# Substitutions in a nanobody against an AlpA family regulator

The target is an AlpA family transcriptional regulator from Eubacteriales, possibly just one domain of it. All structures and binding effects here are computed, not measured.

Target sequence: MKKSIYTSYDELPLLLNVKQLADLLGVSDSSVYELIQEDGFPSLRIGKRIVIPKEELRVWISARTKEVQ

Starting nanobody: QVQLQESGGGLVQAGGSLRLSCAASGIISGTLATAWYRQTPGKQRERIAIILINGTTDYVDSVKGRFTISRDDAKNTMYLQMNSLIPEDTAVYYCNLLRFTTDSLSQFWGRGTQVTVSS

Numbering runs sequentially along each chain, without an antibody scheme. The binder's CDR1 sits against the target's Leu25, Ile61 and Thr65. CDR2 spans target residues from Leu25 to Glu38 and reaches the helix bearing Trp60 and Arg64. CDR3 meets the target's Tyr9, Leu12 and Arg58, while framework Arg47 hydrogen-bonds to the target backbone. This design is the first running best.

## 1. Position 105

Next to the running best, the variant with serine in place of Leu105 is predicted to bind worse. This CDR3 leucine rests against the target's Ser8 and Leu24. The serine variant cannot be placed reliably, so the cause is uncertain.

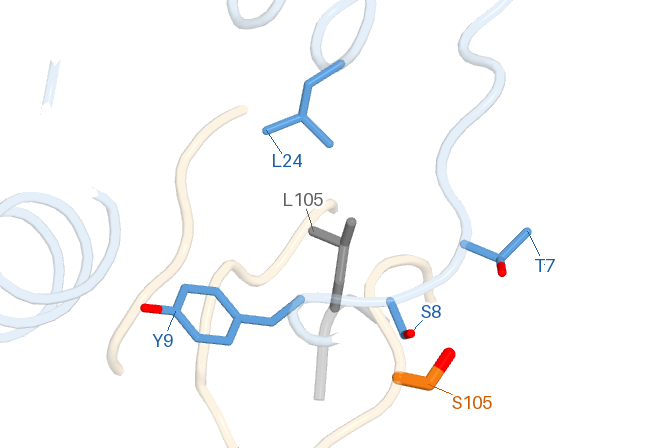
Serine replacing Leu105 near the target's Ser8 and Leu24, with the old side chain gray, the new one orange and target residues blue. Throughout, dashed lines are the polar contacts of just the one model drawn; a bond that most other predictions lack is treated as absent in the text.

## 2. Positions 29, 33 and 52

With tryptophan in place of Ser29, valine in place of Ala33 and arginine in place of Leu52, the complex is predicted to be far looser. CDR2's Leu52 ordinarily lies against the target's Leu25 and Val27, while the two CDR1 residues hardly reach the target. A charge may suit that nonpolar patch poorly, but the variant has no dependable pose and no substitution is isolated.

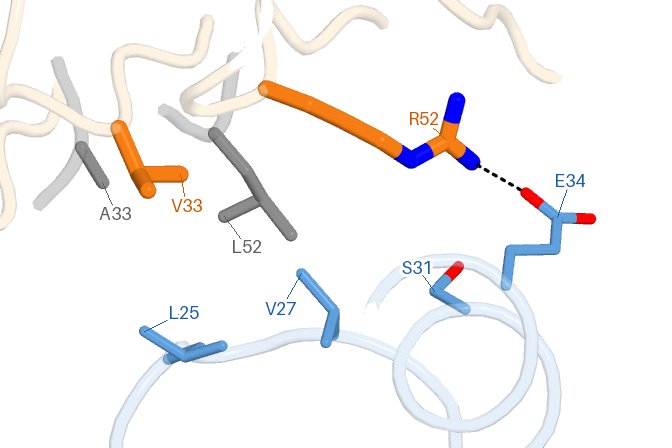
Arginine replacing Leu52 and valine replacing Ala33, near the target's Leu25 and Val27.

## 3. Position 58

Relative to the running best, the design with glutamate in place of Asp58 is expected to bind better. The CDR2 aspartate only grazes the target. Glutamate contacts the target's Val27 and hydrogen-bonds to Ser28, including its backbone, and Ser31. One extra methylene apparently brings the carboxylate within reach of these donors. Although binder Ile53 loses contact with the target's Thr65, Glu58 is carried forward.

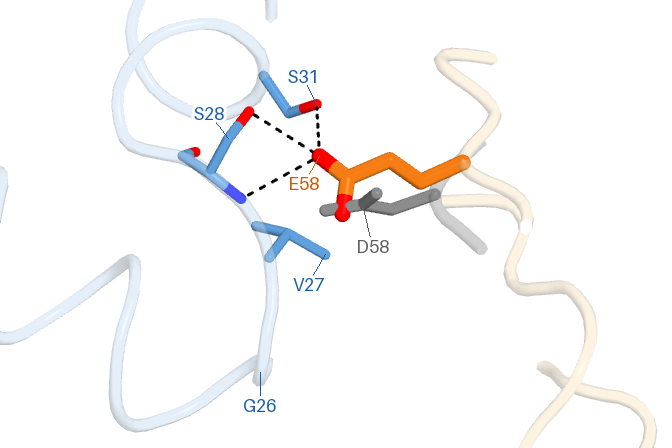
Glutamate replacing Asp58 beside the target's Val27, Ser28 and Ser31.

## 4. Positions 26, 31 and 100

Carrying arginine in place of Gly26, histidine in place of Thr31 and tyrosine in place of Phe100, the binder is predicted to bind much like the running best. In CDR1, Arg26 loses glycine's backbone hydrogen bond to the target's Val68, while His31 settles against the target's Thr65. In CDR3, Tyr100 preserves the ring's contacts and hydrogen-bonds to the backbone of the target's Lys54. Gains and losses may cancel, and none of the three is kept.

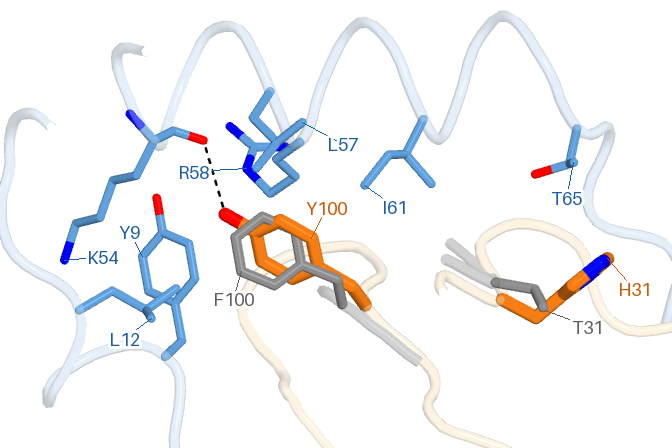
Tyrosine replacing Phe100 and histidine replacing Thr31, near the target's Tyr9, Lys54, Ile61 and Thr65.

## 5. Position 29

The variant with tyrosine in place of Ser29 is predicted to bind better than the running best. Serine brushes the target's Thr65 and Lys66, and tyrosine merely brushes Thr65 and Gln69. Binder Leu105 also loses contact with the target's Tyr6. These contacts do not explain the gain, but Tyr29 joins Glu58 in the running best.

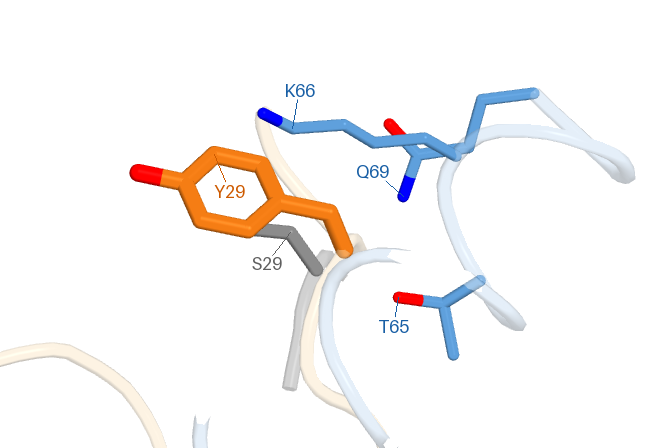
Tyrosine replacing Ser29 near the target's Thr65, Lys66 and Gln69.

## 6. Positions 29, 56 and 102

With phenylalanine in place of Tyr29, asparagine in place of Thr56 and arginine in place of Thr102, the modelled complex is likely looser. Position 29 remains peripheral. CDR2's Asn56 loses threonine's hydrogen bond to the target's Glu34. CDR3's Arg102 still touches the target's Arg58, but trades a hydrogen bond for neighboring positive charges. Either change could contribute, and the running best stands.

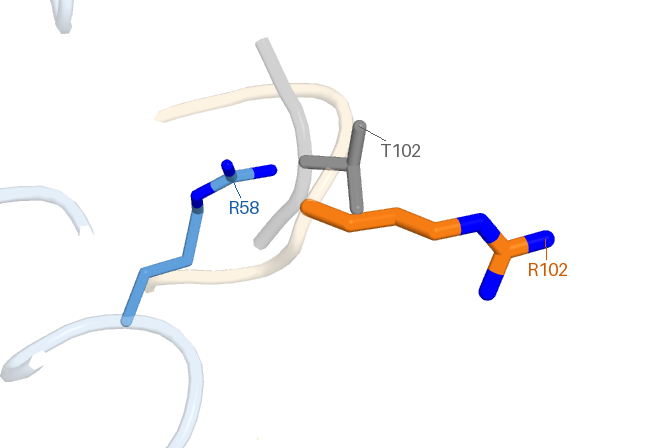
Arginine replacing Thr102 beside the target's Arg58.

## 7. Position 29

Relative to the running best, the design with threonine in place of Tyr29 is predicted to bind worse. Tyrosine's faint contacts give way to similarly faint ones with the target's Ser62, Thr65 and Lys66, offering no clear explanation. Tyr29 stays.

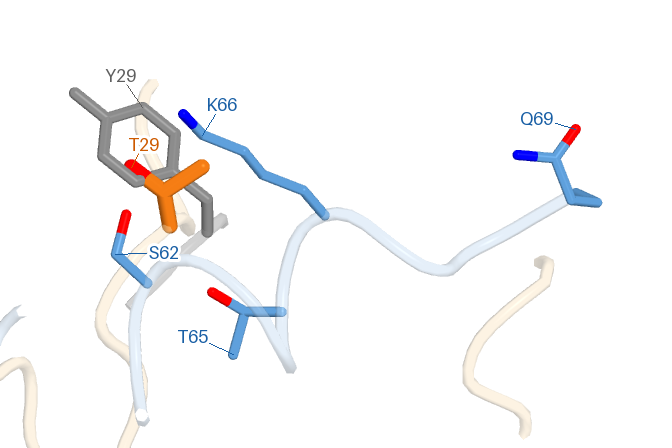
Threonine replacing Tyr29 near the target's Ser62, Thr65, Lys66 and Gln69.

## 8. Position 29

Carrying arginine in place of Tyr29, the binder is expected to bind far worse. Tyrosine has little contact to lose, and the variant's placement is unreliable. Repulsion from the target's nearby Lys66 is possible but remains a guess.

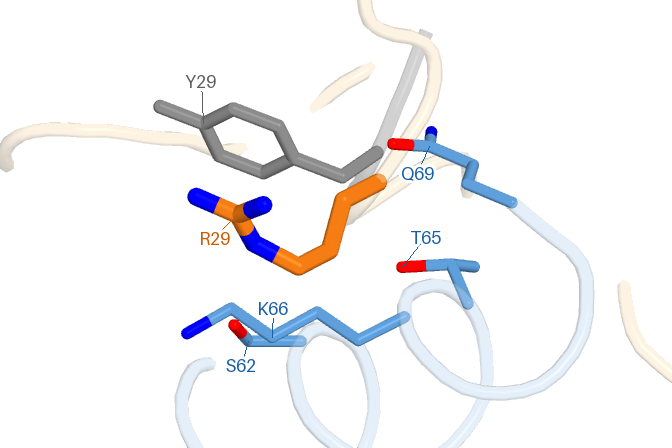
Arginine replacing Tyr29, with the variant overlaid on the earlier pose near the target's Thr65 and Lys66.

## 9. Position 30

Next to the running best, the variant with serine in place of Gly30 is predicted to bind worse. Both residues make the same backbone hydrogen bond to the target's Thr65, so contacts leave the result unexplained. CDR1 may need glycine's backbone freedom here.

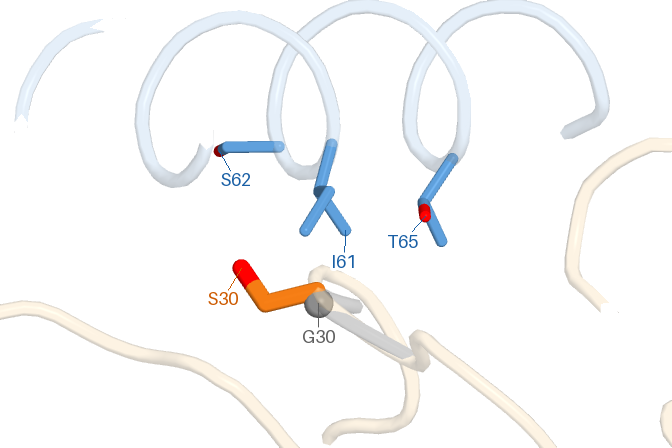
Serine replacing Gly30 beside the target's Ile61, Ser62 and Thr65.

## 10. Position 100

The complex bearing threonine in place of Phe100 is computed to be far looser. Phenylalanine nestles among the target's Tyr9, Leu12, Leu57, Arg58 and Ile61. Threonine reaches only the last two, and binder Thr102 also loses its packing against Arg58. A small side chain seems unable to fill this largely hydrophobic site.

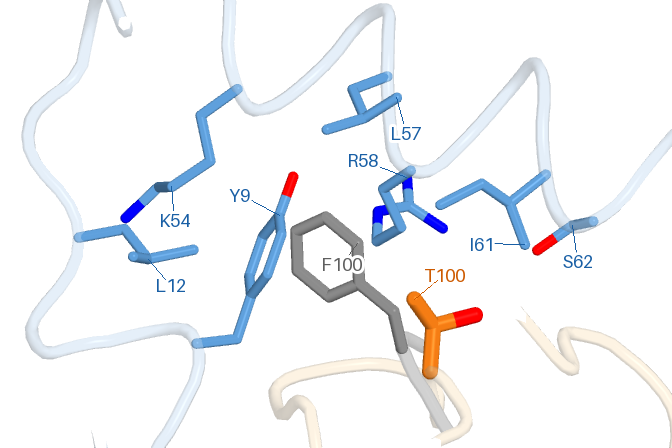
Threonine replacing Phe100 among the target's Tyr9, Leu12, Leu57, Arg58 and Ile61.

## 11. Position 32

Relative to the running best, the design with lysine in place of Leu32 is expected to bind far worse. The CDR1 leucine bridges the target's Leu25 and Ile61. No trustworthy pose emerges with lysine, plausibly because burying a charge between aliphatic side chains is costly.

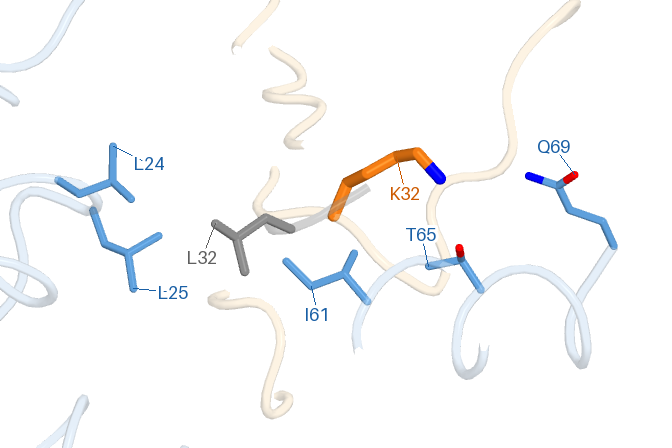
Lysine replacing Leu32, with the variant overlaid on the earlier pose near the target's Leu25 and Ile61.

## 12. Positions 29, 32 and 105

Carrying threonine in place of Tyr29, isoleucine in place of Leu32 and arginine in place of Leu105, the binder is predicted to bind better than the running best. Thr29 remains marginal, and Ile32 preserves the contacts with the target's Leu25 and Ile61. Arg105 gives up leucine's contacts with the target's Ser8, Tyr9, Leu12 and Leu24 and finds no stable partner.

Elsewhere, binder Phe100, Thr102 and Ser106 gain contacts with the target's Lys54, Tyr9 and Tyr6, respectively, suggesting that CDR3 resettles. Threonine alone was unfavorable in candidate 7, so context appears to matter, and no single substitution can be credited. All three are carried forward.

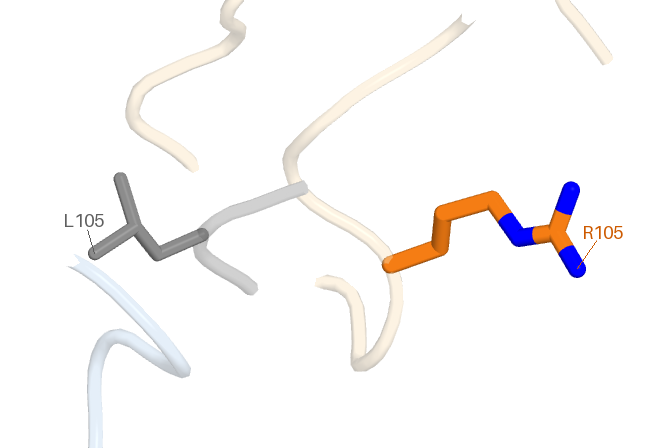
Arginine replacing Leu105, with the old binder overlaid on the new pose and no target residue close enough to draw.

## 13. Position 100

The variant with glutamate in place of Phe100 is predicted to bind far worse than the running best. It still touches the target's Tyr9, Arg58 and Ile61 but loses Tyr6, Leu12, Lys54 and Leu57. Despite the basic residues nearby, a carboxylate appears to be a poor replacement for the ring's broad nonpolar surface.

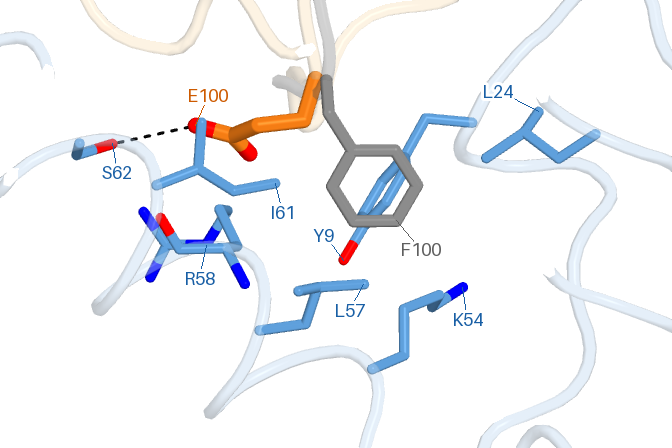
Glutamate replacing Phe100 among the target's Tyr9, Lys54, Leu57, Arg58 and Ile61.

## 14. Position 107

With asparagine in place of Gln107, the modelled complex is likely about as tight as before. Both CDR3 amides only skim the target's Tyr6, so shortening the side chain presumably matters little. Gln107 stays.

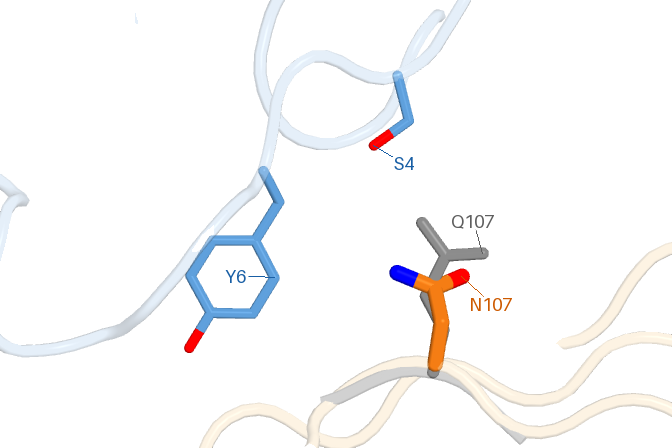
Asparagine replacing Gln107 near the target's Ser4 and Tyr6.

## 15. Position 53

Relative to the running best, the design with alanine in place of Ile53 is predicted to bind far worse. The CDR2 isoleucine lies against the target's Trp60, Ile61, Arg64 and Thr65. With alanine, the binder shifts, this position meets the target's Leu25 instead, and binder Thr56 loses its hydrogen bond to the target's Glu34. Isoleucine's bulk seems to hold the pose.

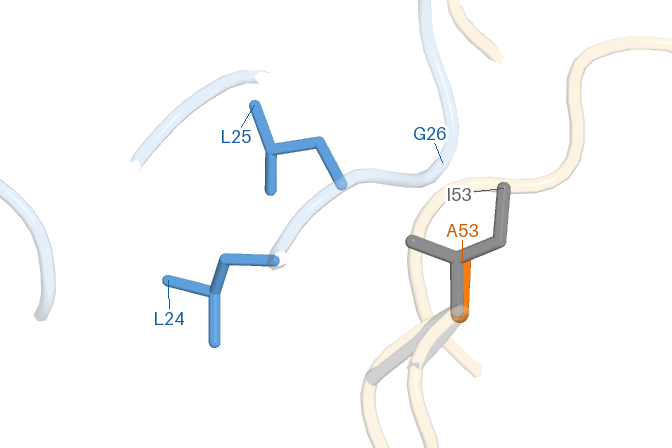
Alanine replacing Ile53, with the old binder overlaid on the new pose near the target's Leu24, Leu25 and Gly26.

## 16. Position 53

Carrying threonine in place of Ile53, the binder is expected to bind worse. Threonine retains contact with the target's Trp60 and Arg64 and adds hydrogen bonds to Arg64, but loses Ile61 and Thr65. Its branched shape may explain the milder penalty than alanine's, though the new bonds apparently cannot repay the lost packing.

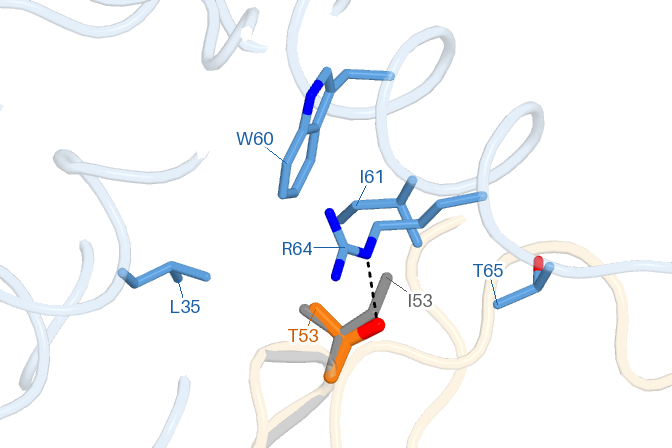
Threonine replacing Ile53 beside the target's Trp60, Ile61, Arg64 and Thr65.

## What the predictions favor

The overall best is candidate 12, which differs from the start by Thr29, Ile32, Glu58 and Arg105. Its interface is modelled with confidence, and it is predicted to bind far better than the starting design.

Final nanobody: QVQLQESGGGLVQAGGSLRLSCAASGIITGTIATAWYRQTPGKQRERIAIILINGTTEYVDSVKGRFTISRDDAKNTMYLQMNSLIPEDTAVYYCNLLRFTTDSRSQFWGRGTQVTVSS

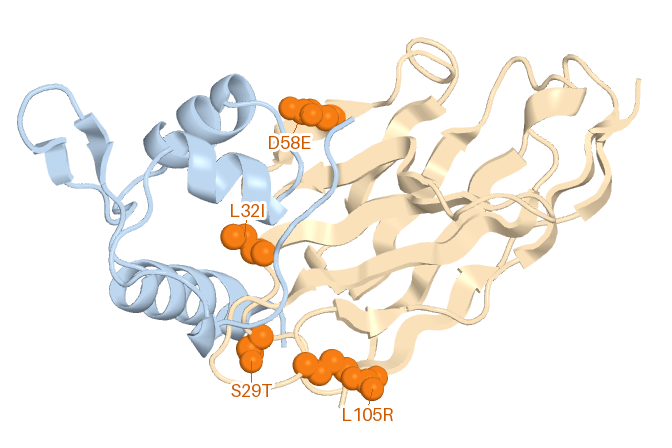
The final complex, with the target pale blue, the binder pale orange and side chains that differ from the start as orange spheres.

The predictions favor three hydrophobic anchors on the binder. Position 100 suits an aromatic ring among the target's Tyr9, Leu12, Leu57 and Ile61. Position 53 suits a bulky aliphatic side chain against the target's Trp60 and Ile61, and position 32 suits leucine or isoleucine between the target's Leu25 and Ile61.

Around these anchors, they favor glutamate at binder position 58, long enough to reach the target's Ser28 and Ser31, and glycine at 30. Binder Arg47, Leu52 and Thr56 keep contacts throughout the favored designs, though none is tested alone. Binder positions 29 and 105 offer no simple rule, and 107 tolerates either amide.

The changes to avoid, by these predictions, are a smaller side chain at binder position 53 or 100, a charge at 32 or 100, and arginine at 29.